Designing a nanobody against a Streptomyces STAS domain

The target is a STAS domain-containing protein from Streptomyces, possibly one domain of a longer chain. Its site is a patch of helices and adjoining loops, with both greasy and polar side chains.

Target sequence: MPDSVSRPTCIVEQYTSEGSWVVVVRGDLDMDTVPALREAMERAASALPVLILDVSEVSFADSTALNLLLRIHQTTTLRIAAAPAQMLRMLEVTGTDQVLNLYPSTEQACAATTR

Starting nanobody, 126 residues: QVQLQESGGGLVQAGGSLRLSCAASGNTFDLLIMGWYRQAPGKERELVASILLETRTKYADSVKGRFTISRDNAKNTVYLQMNSLKPEDTAVYYCAAGQIDLAAPSIFSRSNFAYWGQGTQVTVSS

The predicted pose of the binder on its target:
């Protein structure tokens, strides 16, 4: 889709920390930004046993985003860190908060010893 | 893109048991929800049971405690274990699958099931 212009992305930063790959995202998680995010998450999942998605600055997440998170959840240890109140409500209403591994902060997600 | 093939239907006496299977093929990684619907002659197709991945489930009230849905993601297969069968359970059973659309009233809304099998007949005799 983008030619001479970068593909839309929500990714702000990526780094590793003791067996975890951390992906930090901001803004909208939707059909425009999810393709780049999916590629980064799939790369991280193939490289390290734990993938942490820091969603602290996410302003919007739709069906495309939720389906991606659930799909990645089946293939690796995915930890969702610092979900904003609006995202938490979406997860609770759909009951997917009982499926996904949610942490209050990236620090706690990195320190966790289980799923 | 996705094909669903049901199996395991048949004739069974009331009180008996039957296990349905549905194998998904094609682009199956994106199938987050799967389920079973049924349709008796002259009636509308109705939900029996649905499942998200291998975990969260929903059942029609008429089958709770008697039917169990389960899913093996590695085999792309969903199962319906039907116990204590009644003549009222006689129907064509359809496998269904899809993704979550947040615009729908729930994650298991019928509109989220984009793919459907051809159906398998279950007949429960008294």
């Amino acid at each position: 889709m983008p030619d001479s212009v970068s593909r839309p992305t929500c990714i702000v930063e990526q780094y590793t920390s003791e067996g975890s790959w951390v992906v930090v995202v901001r803004g909208d998680l939707d059909m425009d930004t999810v393709p780049a995010l999916r590629e980064a998450m799939e790369r991280a999942a193939s490289a390290l046993p734990v993938l942490i998605l820091d969603v602290s600055e996410v302003s919007f997440a739709d069906s495309t985003a939720l389906n991606l998170l659930l799909r990645i959840h089946q293939t690796t240890t995915l930890r969702i860190a610092a979900a904003p109140a609006q995202m938490l409500r979406m997860l609770e209403v759909t009951g997917t908060d009982q499926v996904l591994n949610l942490y209050p902060s990236t620090e706690q997600a990195c320190a966790a010893t289980t799923r | 893109q996705v094909q669903l093939q049901e199996s395991g239907g048949g004739l069974v006496q009331a009180g008996g048991s039957l296990r349905l299977s549905c194998a998904a093929s094609g682009n199956t990684f994106d199938l987050l929800i799967m389920g079973w619907y049924r349709q008796a002659p002259g009636k509308e197709r109705e939900l029996v049971a649905s499942i998200l991945l291998e975990t969260r489930t929903k059942y029609a009230d008429s089958v709770k405690g008697r039917f169990t849905i389960s899913r093996d993601n590695a085999k792309n297969t969903v199962y319906l274990q039907m116990n204590s069968l009644k003549p009222e359970d006689t129907a064509v059973y359809y496998c269904a699958a899809g993704q979550i659309d947040l615009a729908a009233p729930s994650i298991f809304s019928r509109s989220n099931f984009a793919y459907w099998g051809q159906g398998t007949q279950v007949t429960v005799s008294s």

All structures and binding effects here are computed, and none comes from an experiment. Residues are numbered sequentially along each chain, not by an antibody scheme. Each step makes a mutation in the template, the best nanobody so far.

Initially, the binder's CDR1 lies by target R71, with D30 forming a salt bridge to it. CDR2 reaches target L70, Q74, T94 and G95, framework N73 hydrogen-bonds to target Q74, and CDR3 meets target residues including S63, L66, N67 and M90.

Step 1. What does T55K do in CDR2?

Prediction: It scores above the start and becomes the template. Threonine only grazes target V99, whereas lysine rests against it, plausibly using the hydrocarbon part of its longer side chain. Binder L52 also gains contact with target V99, and binder Q99 with target N67.

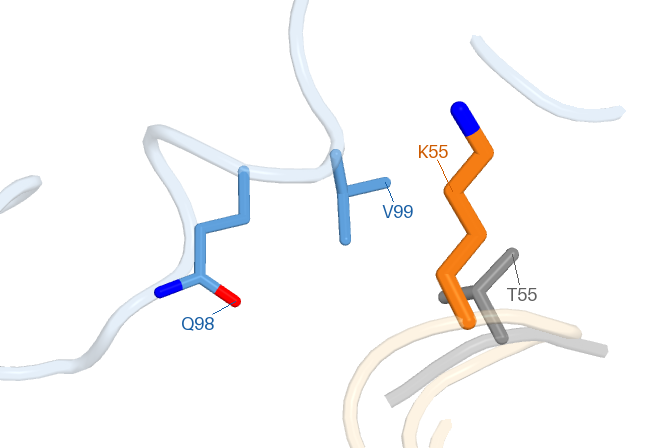
T55K near target Q98 and V99, with the old side chain gray, the new one orange and target residues blue. These views use one predicted model apiece and draw its polar contacts as dashes; a bond that most other predictions lack is treated as absent in the text.

Step 2. How does L102I fare in CDR3?

Prediction: Predicted affinity falls, so leucine stays. Both isomers touch target D62, S63 and M90 and make a backbone hydrogen bond to S63. Isoleucine trades target L66 for T94, and binder I100 loses L66 too. Branching nearer the backbone may fit this spot less well.

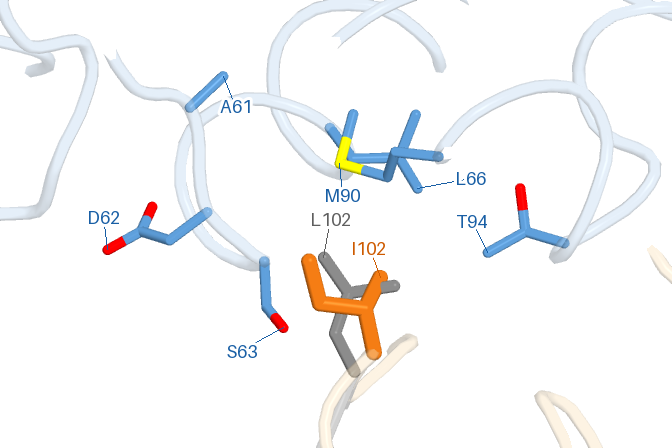
L102I with target A61, D62, S63, L66, M90 and T94.

Step 3. What follows from I107T in CDR3?

Prediction: The variant scores above the template and replaces it. Isoleucine leans on target T94, while threonine hydrogen-bonds to that residue's backbone. A small hydroxyl-bearing side chain seems to suit this exposed stretch of main chain.

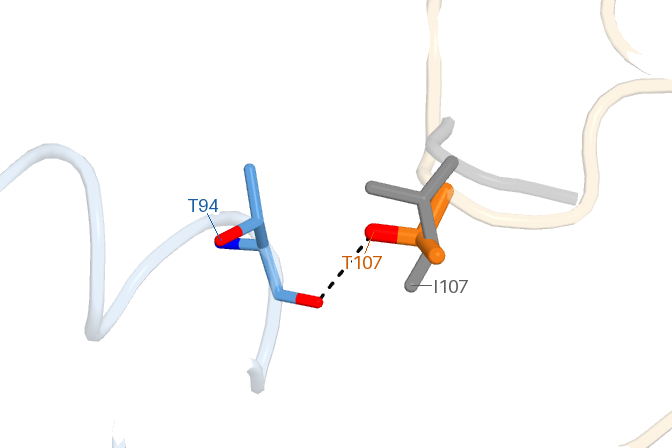
I107T beside target T94.

Step 4. What happens with I100F in CDR3?

Prediction: It scores far below the template and is dropped. Isoleucine sits against target L66, with a backbone hydrogen bond to N67. The phenylalanine variant cannot be placed reliably, perhaps because the ring is too bulky.

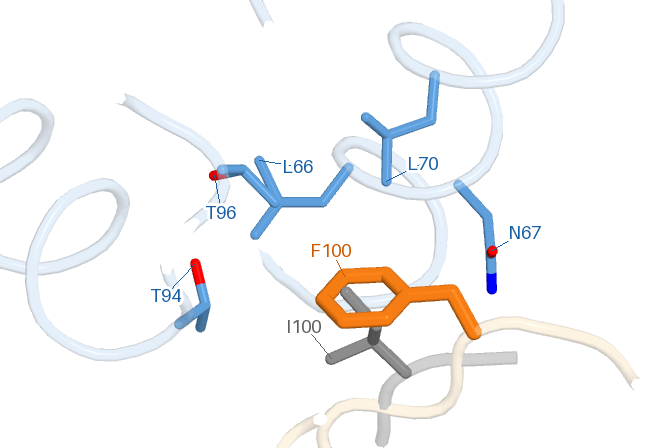
I100F with target L66, N67, L70, T94 and T96.

Step 5. How does L102A compare?

Prediction: Predicted affinity falls sharply, and leucine is retained. Alanine keeps the backbone hydrogen bond to target S63 and still touches S63 and M90, but loses D62. A methyl group probably fills too little of the space.

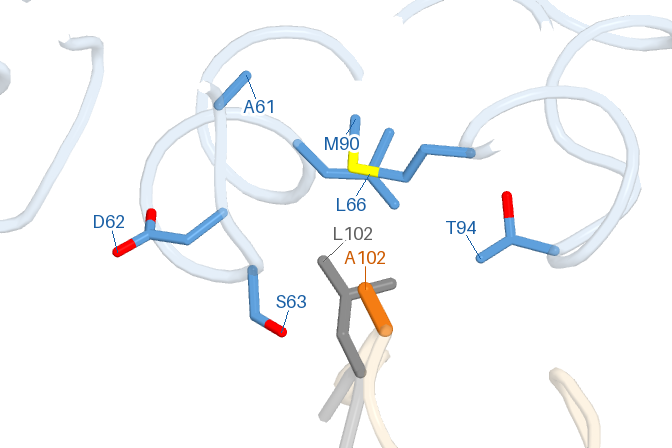
L102A with target A61, D62, S63, L66, M90 and T94.

Step 6. What is the effect of L102K?

Prediction: This variant lands far below the template and is discarded. Leucine's contacts with target D62, S63 and M90 give way to an uncertain binding arrangement. Although D62 is acidic, a charge may be costly to bury beside M90.

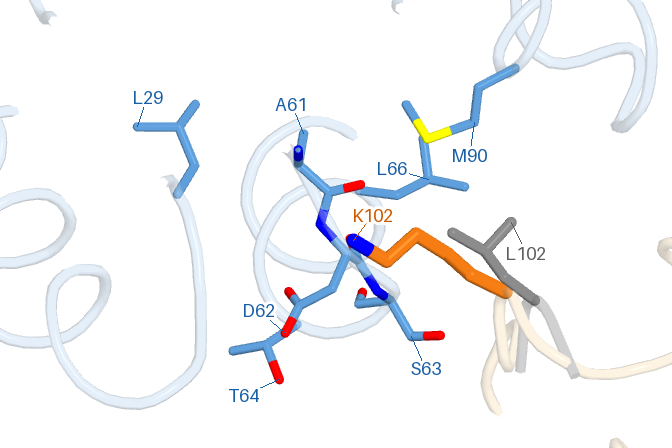
L102K laid onto the earlier design's pose, with target residues including D62, S63, L66 and M90.

Step 7. What does L52D do in CDR2?

Prediction: Predicted affinity falls steeply, so L52 remains. Leucine nestles against target T96 and V99, while the aspartate variant has no dependable pose. A carboxylate there would likely shed water without finding a compensating charge.

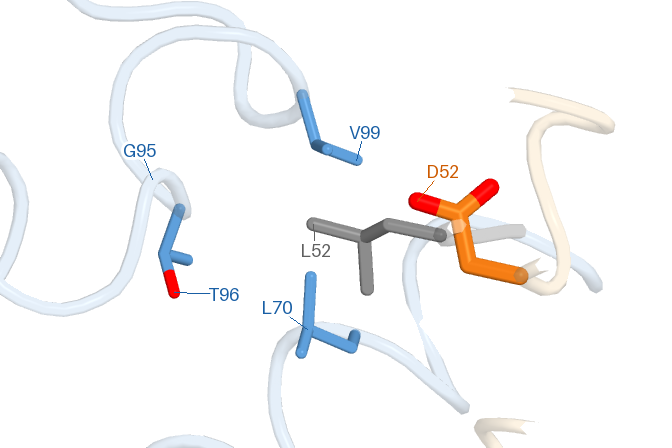
L52D with target L70, G95, T96 and V99.

Step 8. How does Q99S fare in CDR3?

Prediction: It scores below the template and is set aside. The binder's glutamine lies against target N67, which the shorter serine hardly reaches. Length appears to matter for this polar contact.

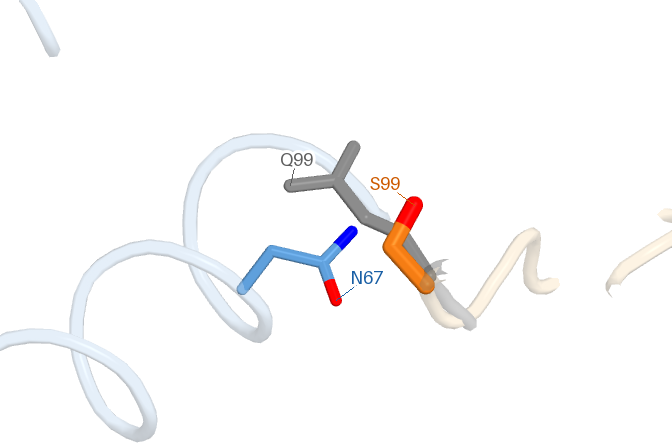
Q99S beside target N67.

Step 9. What comes of I100V?

Prediction: Valine scores far below isoleucine and is not kept. Both touch target L66 and make the backbone hydrogen bond to N67, so the contacts do not explain the gap. Losing a carbon may loosen the fit.

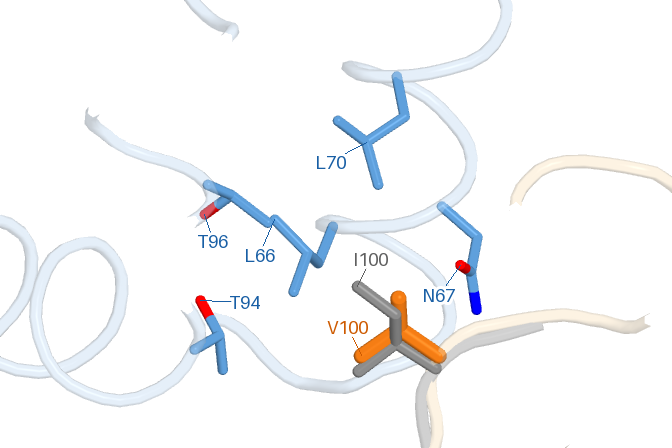
I100V with target L66, N67, L70, T94 and T96.

Step 10. And I100L?

Prediction: Predicted affinity falls, leaving isoleucine in place. Leucine preserves the target L66 contact and the N67 hydrogen bond, and even adds L70. Alongside valine and phenylalanine, this suggests that both size and branching matter.

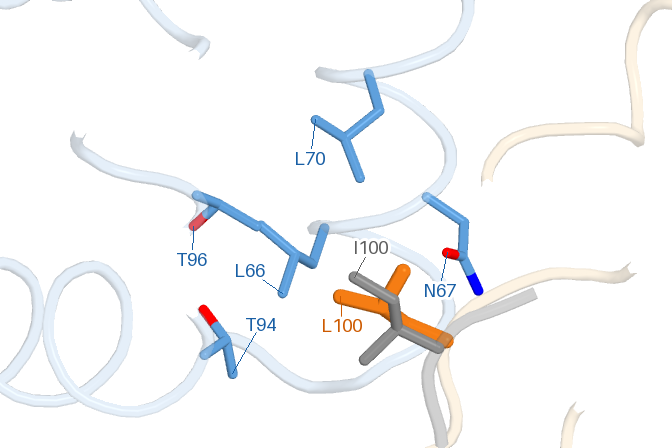
I100L with target L66, N67, L70, T94 and T96.

Step 11. What happens with L53F in CDR2?

Prediction: It scores far below the template, which is unchanged. Leucine fits among target L70, Q74 and V99, but with phenylalanine the complex cannot be modelled with confidence. A rigid ring may crowd these neighbors.

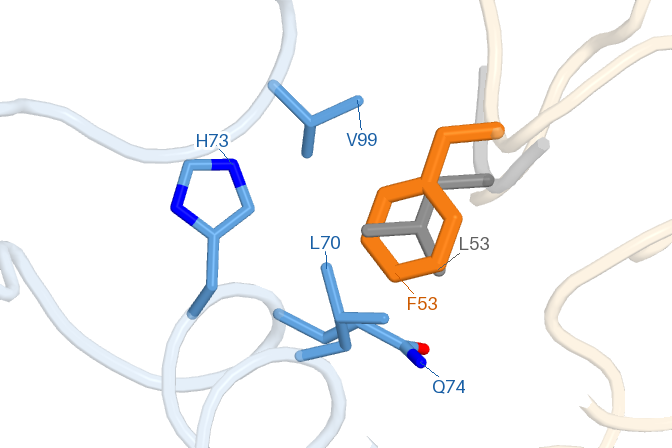
L53F with target L70, H73, Q74 and V99.

Step 12. What does L32F do in CDR1?

Prediction: Predicted affinity falls, and L32 stays. Either side chain contacts target N67, L70 and R71. Elsewhere, binder I100 gains target T96, while binder R56 loses its hydrogen bond to the target T94 backbone. The larger ring may shift how the nanobody sits.

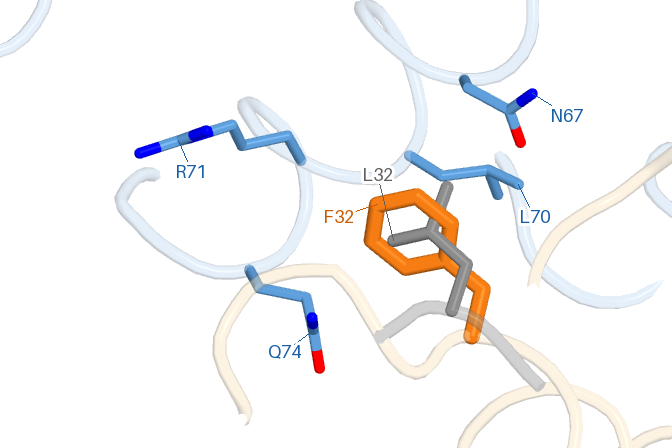
L32F with target N67, L70, R71 and Q74.

Step 13. How does F29E fare in CDR1?

Prediction: Predicted affinity rises, making this the new template. Phenylalanine lies along target R71 and makes a backbone hydrogen bond to Q74. Glutamate gives up that bond but stays against R71 and forms a salt bridge with it. The charge pairing probably outweighs the loss.

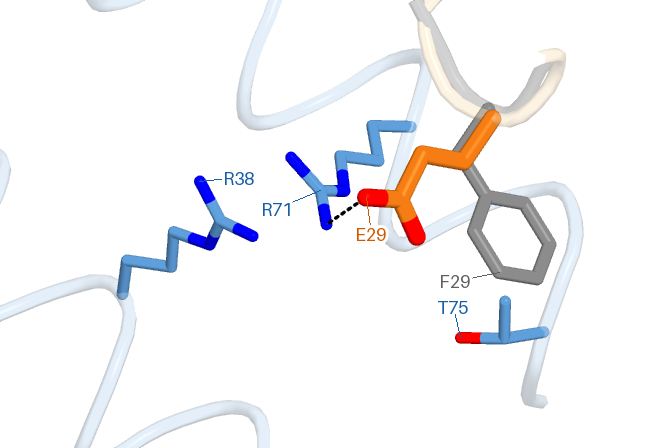
F29E with target R38, R71 and T75.

Step 14. What follows from L102W?

Prediction: Tryptophan scores far below leucine and is dropped. No trustworthy pose replaces leucine's fit against target D62, S63 and M90. The indole is probably too large, and the series points to a medium-sized aliphatic side chain.

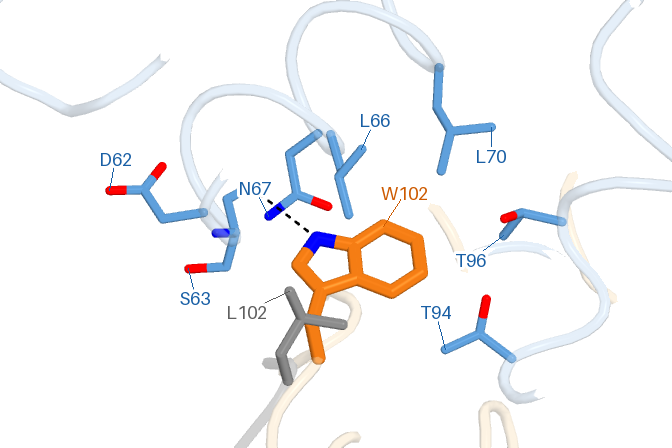
L102W with target D62, S63, L66, N67, L70, T94 and T96.

Step 15. What is the effect of R56Y in CDR2?

Prediction: It scores above the template and is carried forward. Arginine and tyrosine both contact target G95 and Q98, so the partners offer no explanation. A flat ring might lie well over glycine, which has no side chain in the way.

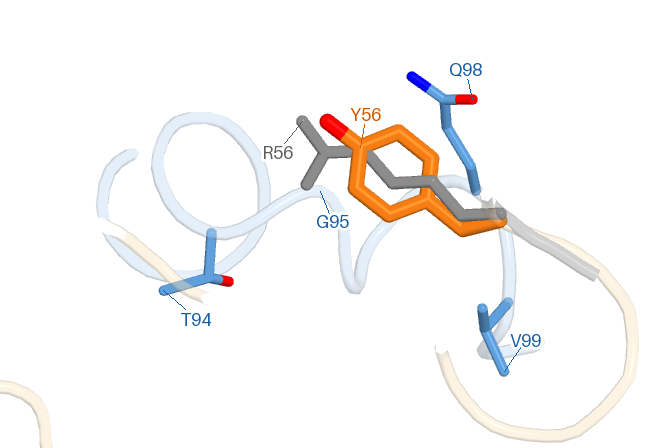
R56Y with target T94, G95, Q98 and V99.

Step 16. What does T107I, restoring the starting residue, do now?

Prediction: Predicted affinity falls a long way, so threonine stays. Isoleucine bonds to target T94 backbone to backbone and touches G95 and T96. Binder E29 gains a backbone hydrogen bond to target R71, binder Y56 gains target V99, and binder I100 gains target L70. However, binder L52 loses target T96, and binder L53 loses target H73 and V99. Those losses, with that of the hydroxyl, may outweigh the added contacts.

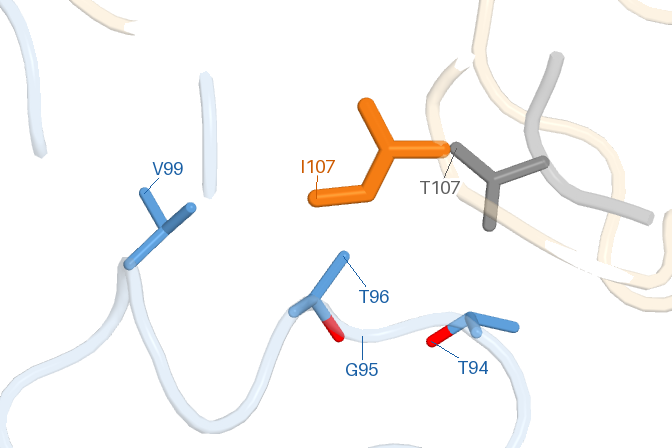
T107I with target T94, G95, T96 and V99.

Step 17. How does I100V fare on the present template?

Prediction: It scores below the template, by less than in step 9, and is not adopted. The target L66 contact and N67 hydrogen bond again persist, so the preference for isoleucine holds in both backgrounds without an evident change of partners.

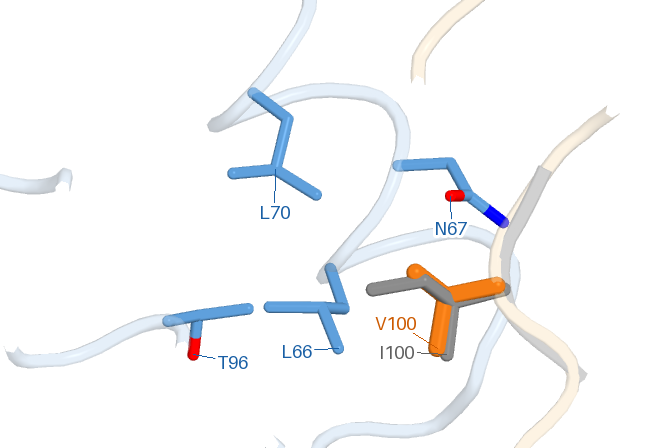
I100V with target L66, N67, L70 and T96.

The best design overall is F29E+T55K+R56Y+I107T. It scores far above the start, and its interface is predicted with confidence.

Final sequence: QVQLQESGGGLVQAGGSLRLSCAASGNTEDLLIMGWYRQAPGKERELVASILLEKYTKYADSVKGRFTISRDNAKNTVYLQMNSLKPEDTAVYYCAAGQIDLAAPSTFSRSNFAYWGQGTQVTVSS

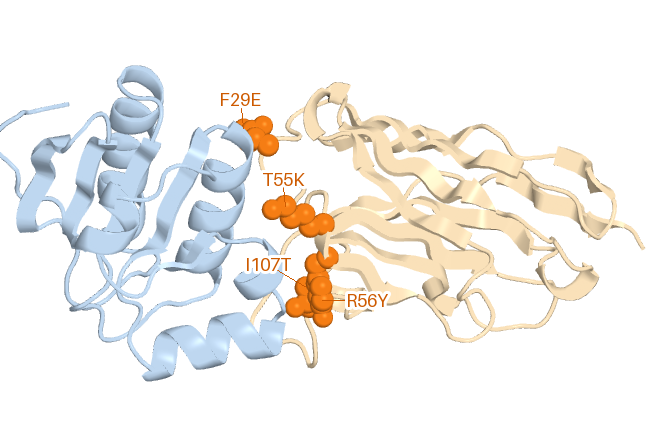
The final complex, with the target pale blue, the binder pale orange and side chains that differ from the start as orange spheres.

The predictions favor an aliphatic core: binder I100 against target L66, L102 by target D62, S63 and M90, L52 on target T96 and V99, and L53 and L32 around target L70. Backbone hydrogen bonds from binder positions 100 and 102 to target N67 and S63 accompany that packing but do not suffice alone.

Around the core, they favor an acid at binder 29 facing target R71, lysine at 55 against target V99, tyrosine at 56 over target G95 and Q98, glutamine at 99 reaching target N67, and threonine at 107 bonding to the target T94 backbone. Binder D30 and N73 also make polar contacts in the final design, but neither is varied.

The predictions disfavor aromatic rings at binder 32, 53, 100 and 102, aspartate at 52, lysine at 102, isoleucine at 107, and shorter side chains at 99, 100 and 102. Even exchanging leucine and isoleucine at 100 or 102 lowers predicted affinity, so this target appears to select for shape as well as greasiness.